Scientist: What surface does this 68-residue minibinder cover on its target, a DUF3124 domain-containing protein from Bacteroidota?

Target: MKLTSLFLLAIPLFISCHSPKQGPSTDKLDTNGRVVDISKYDSLTYGSTYLPVYSEVYERTQNDSYALTSTVSIHNISSTDTCFIVKADYFTTAGKLVKRYLSKPIKVAPLETLEIIIAKNDNGGGSGGNFVFDWATTRRGFEPLFEALMISTTGQQGISFIVRGVKR

Starting binder: GYKLPIRIKVDRDNALEVLQETIRIVKKSAKKWFANVDADPGVLLMHVEFDSLEGLLDSEREIKEEFN

The two are predicted to dock like this:
Amino acid sequence: MKLTSLFLLAIPLFISCHSPKQGPSTDKLDTNGRVVDISKYDSLTYGSTYLPVYSEVYERTQNDSYALTSTVSIHNISSTDTCFIVKADYFTTAGKLVKRYLSKPIKVAPLETLEIIIAKNDNGGGSGGNFVFDWATTRRGFEPLFEALMISTTGQQGISFIVRGVKR
Amino acid sequence: GYKLPIRIKVDRDNALEVLQETIRIVKKSAKKWFANVDADPGVLLMHVEFDSLEGLLDSEREIKEEFN
């Protein structure tokens, strides 16, 4: 019987001063072995999904905020069908394009999940932002699931915040 | 300490604002707090600990006034 694995959540040794600014986070979508030419498919169902992604929670009575690490996930919820991600674009709170994650469409296998991690203190998206995903499926009746899990832990405070994409 | 569980029904349109306002209220006197938010179908759960009963009662009253 092992009790030791539960103690990892209580390690205060991860509380460190922020050193000088770290290099920018190079968050990427894994395209290795996934790039596909979707023009070769005769009949695809297309859609677009909006996903808000918050980079901080602002405390409005002071000039303080709780920075969030965000995990953006793309789930193919079909047990049998491949889906495709055509665009994955990230915009600032003001609607300005920050980053295009794809130059070519990619396939996502049945029940596969892909992730983009946006580290806290990444200033690329400002205080809040959003993804727009363009996608395609091989049949009607399902669509990929898009989620953002946003987490902050600082000493005696913690935030866990989950949002799901909205088809547009 | 004195522990206050908070549960507020939210939706995707107001979940961030409710979280920010709840933090504002409890941080005035809380020793620690942890919040979990699911914006769809929507609940905010928060566990707050205070060093004083007065802090707990003040926070509970203000939350009820704000979100009741």

Colleague: Mostly strands. The binder's second strand pairs with the target's backbone from Q156 to I162, while its first helix covers target Y54, V57 and F161 and reaches the charged E59 and R60. All structures and binding effects here are computed, with no experimental test.

Scientist: What does the first round, R7->D/E54->S, do?

Colleague: It is predicted to boost binding and becomes the running best. Neither position steadily contacts the target. Binder I23 gains contact with target E59, and binder A39 with target V163, suggesting an indirect effect.

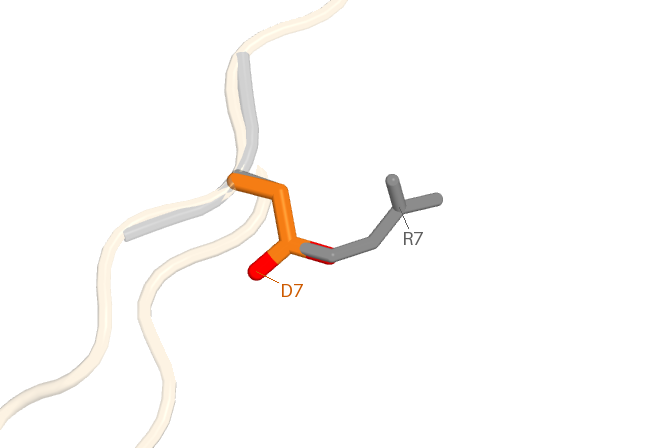
R7->D, with the old side chain gray and the new orange; target residues, blue in close-ups, are too distant to appear. Only one of the repeated predictions is pictured each time, with dashes for its possible hydrogen bonds; the text goes by what most predictions agree on, which may be fewer bonds.

Scientist: And L16->I/E21->R/R24->K in the first helix?

Colleague: Predicted affinity falls. Binder I16 loses target V57, and R21 gives up the salt bridge to target R60, whose charge it now shares. Either could matter; binder K24 still touches target T61.

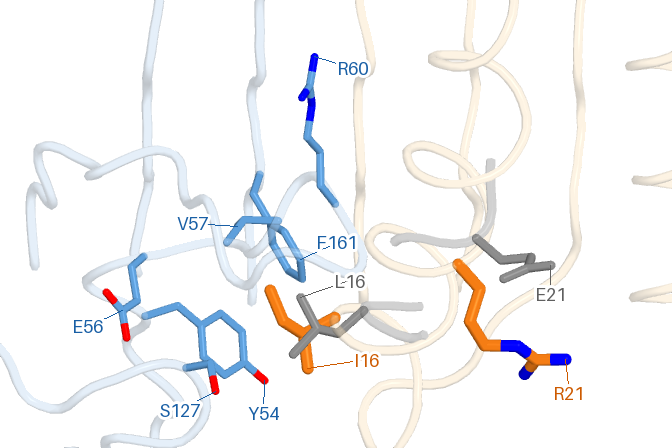
L16->I/E21->R near target Y54, V57, R60 and F161.

Scientist: What about R24->N/D40->V?

Colleague: It comes out far behind in the prediction. The shorter binder N24 only grazes target T61, and binder positions 40 and 12 lose their hydrogen bonds with target R164. Both ends of the helix seem loosened.

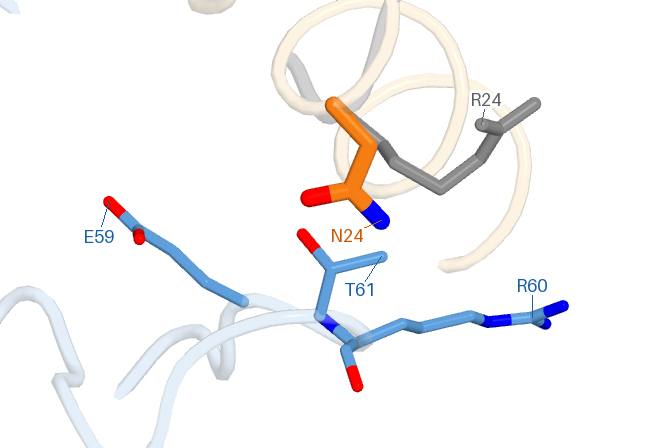
R24->N near target E59, R60 and T61.

Scientist: How does A15->I/V37->M fare?

Colleague: It is predicted to diminish binding greatly. Both larger side chains still meet target F161, but binder L16 loses target Y54 and F161. Extra bulk probably crowds this patch.

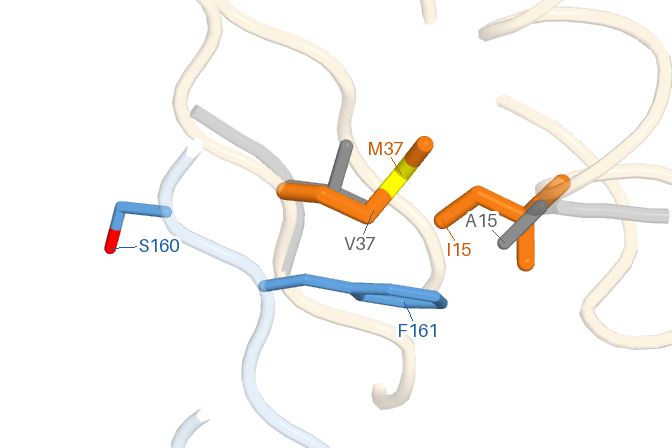
A15->I/V37->M near target S160 and F161.

Scientist: And D11->T/L16->M/A35->L?

Colleague: Predicted affinity rises, making this the running best. Binder M16 keeps target Y54, V57 and F161, binder L35 keeps the strand pairing, and T11 has no steady contact. Flexible methionine may fit better, but these unchanged contacts don't explain the gain.

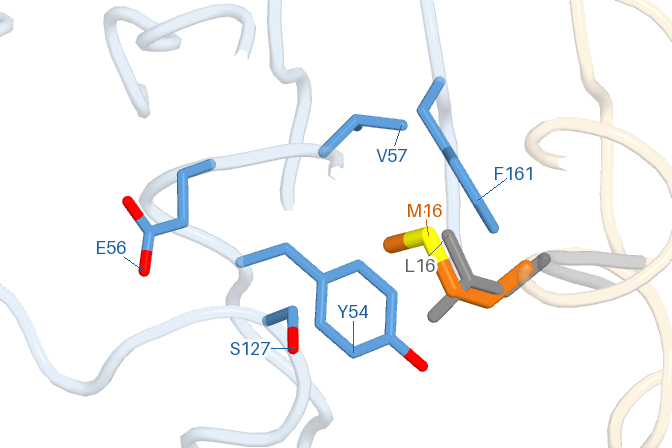
L16->M near target Y54, V57 and F161.

Scientist: What happens with M16->L/Q20->E?

Colleague: The predicted effect is strongly negative, and the binder cannot be placed reliably. Earlier designs accommodate L16, so suspicion falls on replacing binder Q20, which rests against target R60, even though an acid might seem suitable there.

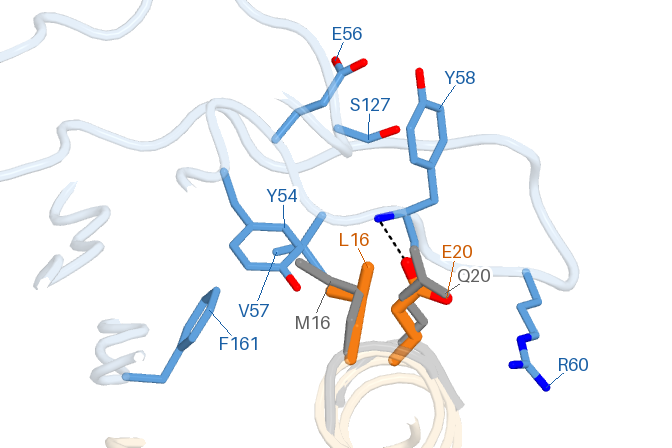
M16->L/Q20->E near target Y54, V57, R60 and F161.

Scientist: And L35->A/L57->K?

Colleague: The prediction is about level, so the running best stays. Binder position 35 bonds to target G158 and S160 through its backbone, which either side chain allows. Binder position 57 has no steady target contact.

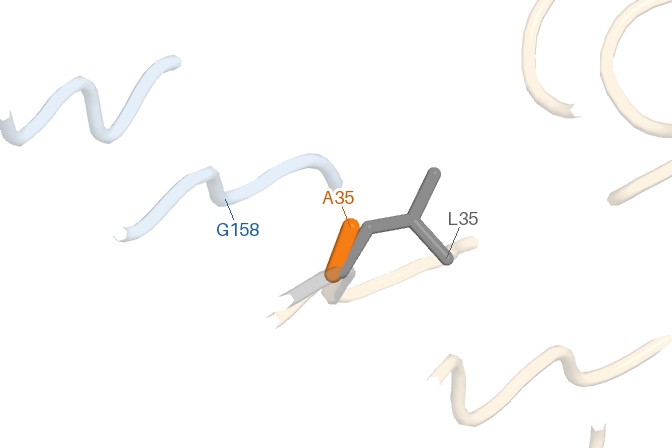
L35->A near target G158.

Scientist: What of Q20->Y/W33->F/N36->E?

Colleague: Predicted affinity falls sharply, leaving the placement uncertain. In the running best, binder W33 lies against target Y66, Q157 and I159, and binder N36 hydrogen-bonds to target S160. Phenylalanine may cover too little, although replacing Q20 could suffice.

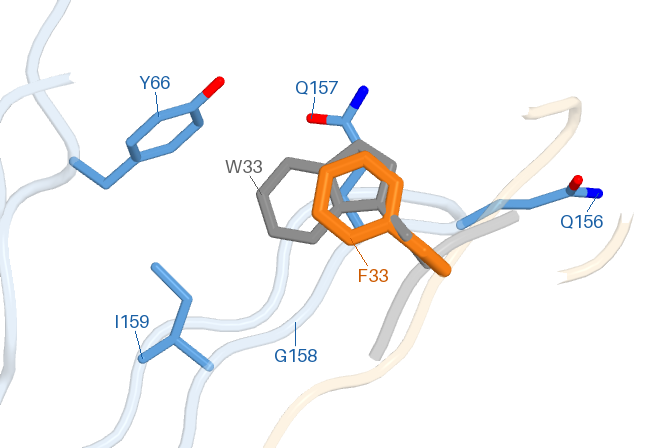
W33->F, overlaid on the earlier pose, near target Y66, Q157 and I159.

Scientist: How about A15->M/K32->S/N36->H/D40->Y?

Colleague: It is far inferior by the score. Binder S32 and H36 retain their partners, but M15 leaves target F161 and binder Y40 scarcely reaches target R164. Binder D38's salt bridge and A39's strand pairing also disappear. Bulk at position 15 is again a plausible cause.

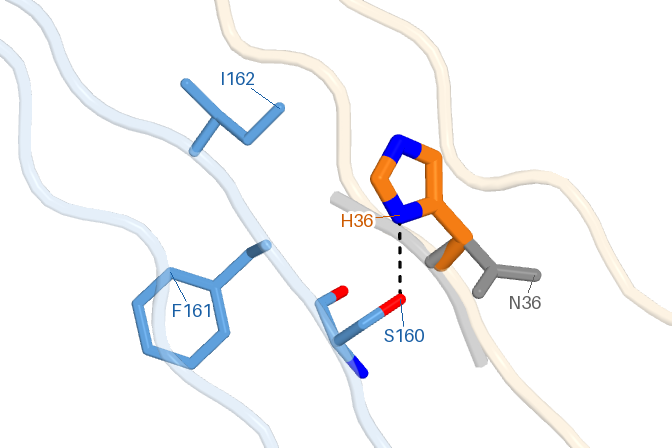
N36->H near target S160, F161 and I162.

Scientist: And Q20->F/K32->I/F34->L/N36->E?

Colleague: This comes out far behind in the prediction, with no dependable arrangement. The original binder K32, F34 and N36 contact the target between Q156 and S160, but their part cannot be separated from that of binder Q20.

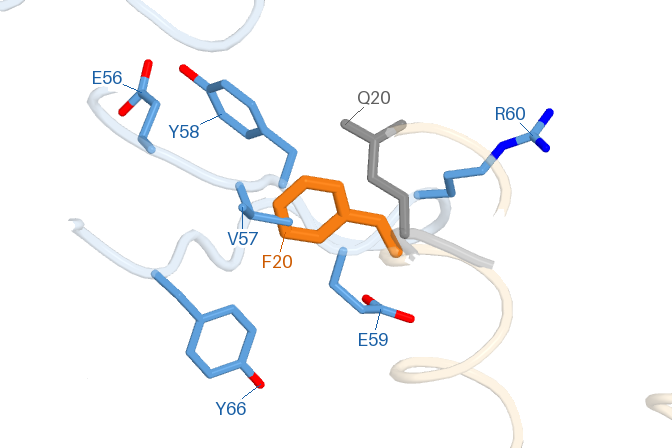
Q20->F, overlaid on the earlier pose, near target Y58, E59 and R60.

Scientist: What does R12->E/Q20->E/K27->E do?

Colleague: It is predicted to diminish binding severely, and no trustworthy complex emerges. Beforehand, binder R12 hydrogen-bonds to target R164's backbone, and binder K27 forms a salt bridge with target D64. Charge reversal may spoil both, though Q20 changes too.

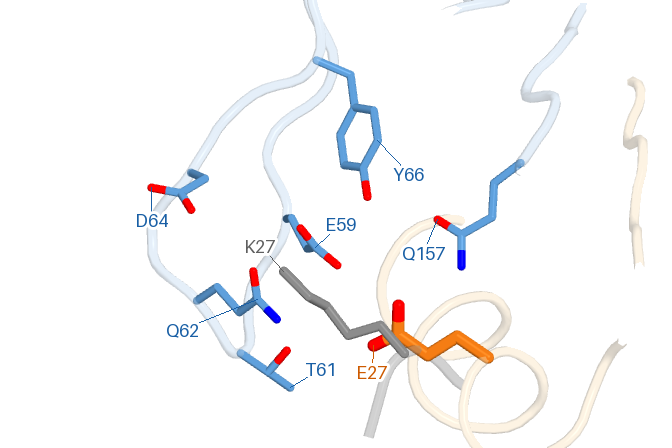
K27->E near target E59, D64 and Y66.

Scientist: And Q20->A/W33->L/L35->Q?

Colleague: The predicted effect is heavily negative, with the binder's position unresolved. Alanine and leucine may be too small to replace binder Q20 against target R60 and binder W33 against target Y66 and I159. Glutamine could in principle keep position 35's backbone bonds.

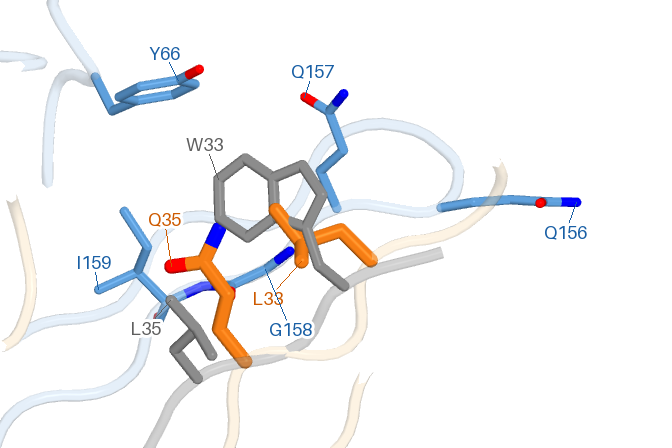
W33->L/L35->Q, overlaid on the earlier pose, near target Y66, G158 and I159.

Scientist: What about E21->V/I23->N/R24->T/K31->T?

Colleague: Predicted affinity falls steeply. Binder N23 trades packing against target E59, Y66 and I159 for a hydrogen bond to Y66, and binder W33 loses the latter two residues. A polar group probably disrupts this cluster. Binder V21 also forfeits the salt bridge to target R60, and binder T24 makes little contact.

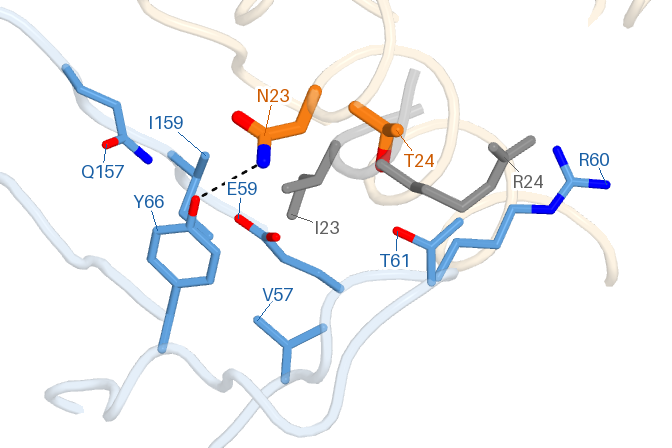
I23->N/R24->T near target E59, R60, T61, Y66 and I159.

Scientist: And R12->K/E21->K/I23->L/D40->E?

Colleague: By the score, it is far inferior. Neither new lysine holds a steady contact, and binder L23 merely brushes target V57, suggesting that isoleucine's shape matters. A new salt bridge from binder E40 to target R164 does not compensate.

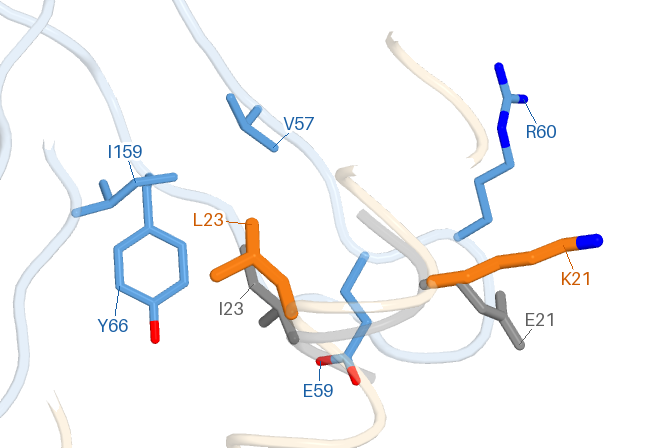
E21->K/I23->L near target V57, R60, Y66 and I159.

Scientist: How does K27->D/L35->A/D38->E/P41->A fare?

Colleague: It comes out ahead in the prediction and becomes the running best. Binder D27 hydrogen-bonds to target Y66, despite lying near the like-charged E59. Binder E38 still touches target I162, binder A35 keeps the pairing, and A41 has no steady contact. Salt bridges to target D64 and R164 vanish, so the contacts explain the gain poorly.

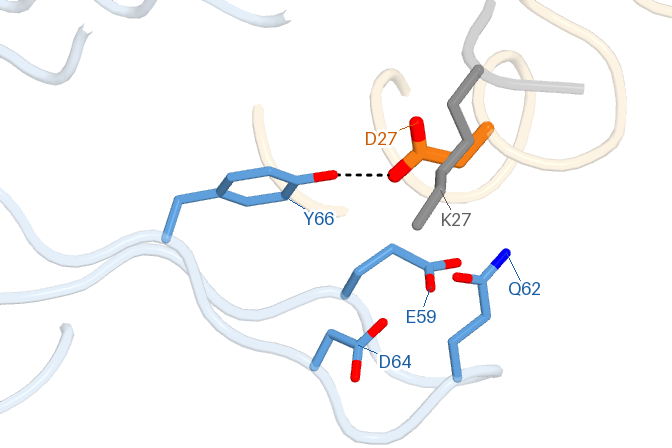
K27->D near target E59, D64 and Y66.

Scientist: And A15->K/Q20->R/R24->S/N36->K?

Colleague: The predicted effect is strongly negative, without a credible docking. Lysine probably fits poorly where binder A15 meets target F161. Binder Q20 and R24, which now touch target Y58 and T61 respectively, are also replaced, so the cause is uncertain.

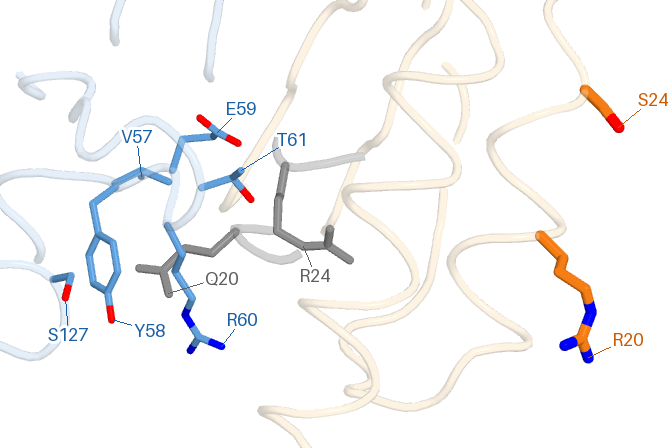
Q20->R/R24->S, overlaid on the earlier pose, near target Y58, R60 and T61.

Scientist: What about D27->K/E38->D/L45->K/L57->E?

Colleague: Predicted affinity is essentially unchanged, and the running best stays. Binder K27 forms salt bridges with target E59 and D64, perhaps offset by lost packing at binder I23 and R24. Binder D38 keeps target I162, while binder positions 45 and 57 lack steady contacts. Restoring K27 and D38 without clear cost cautions against crediting either earlier substitution.

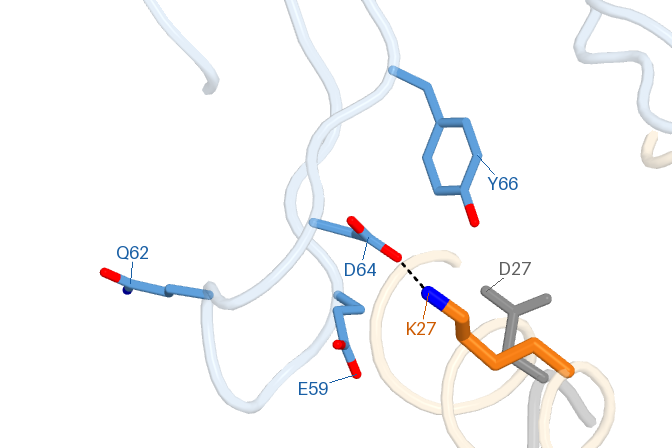
D27->K near target E59, D64 and Y66.

Scientist: Which design is best overall?

Colleague: The one from round fifteen, far ahead of the start in the prediction. It carries R7->D/D11->T/L16->M/K27->D/D38->E/P41->A/E54->S.

Final binder: GYKLPIDIKVTRDNAMEVLQETIRIVDKSAKKWFANVEADAGVLLMHVEFDSLSGLLDSEREIKEEFN

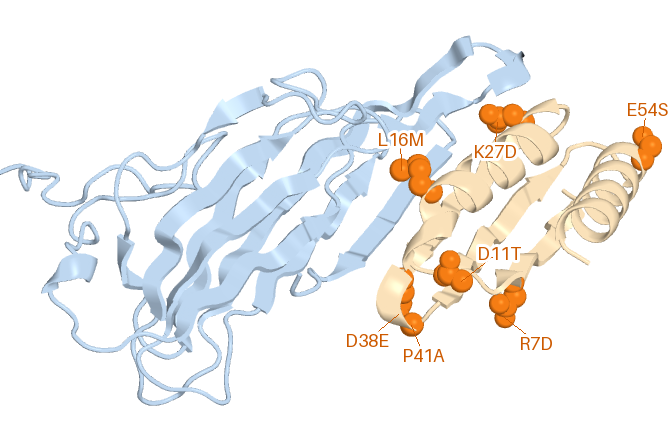
The final complex, with the target pale blue, the binder pale orange and side chains that differ from the start as orange spheres.

Scientist: What does this target want from a binder?

Colleague: The predictions favor backbone pairing through binder positions 33, 35, 37 and 39, with alanine or leucine at 35. Around target F161, they favor a small binder A15, compact V37 and hydrophobic M16 and L19. Toward target E59 and Y66, they favor the binder's branched I23 and large aromatic W33. Binder Q20, acidic E21 and long R24 suit the stretch around target R60, while binder R12 and D40 supply hydrogen bonds to target R164. Binder position 27 accepts lysine or aspartate.

Because substitutions always come in groups, these individual preferences are inferences. The predictions argue against enlarging binder A15, shrinking W33 or R24, putting positive charge at 21, and replacing I23 or D40. Above all, they favor keeping Q20, since every variant that replaces it loses a reliable placement.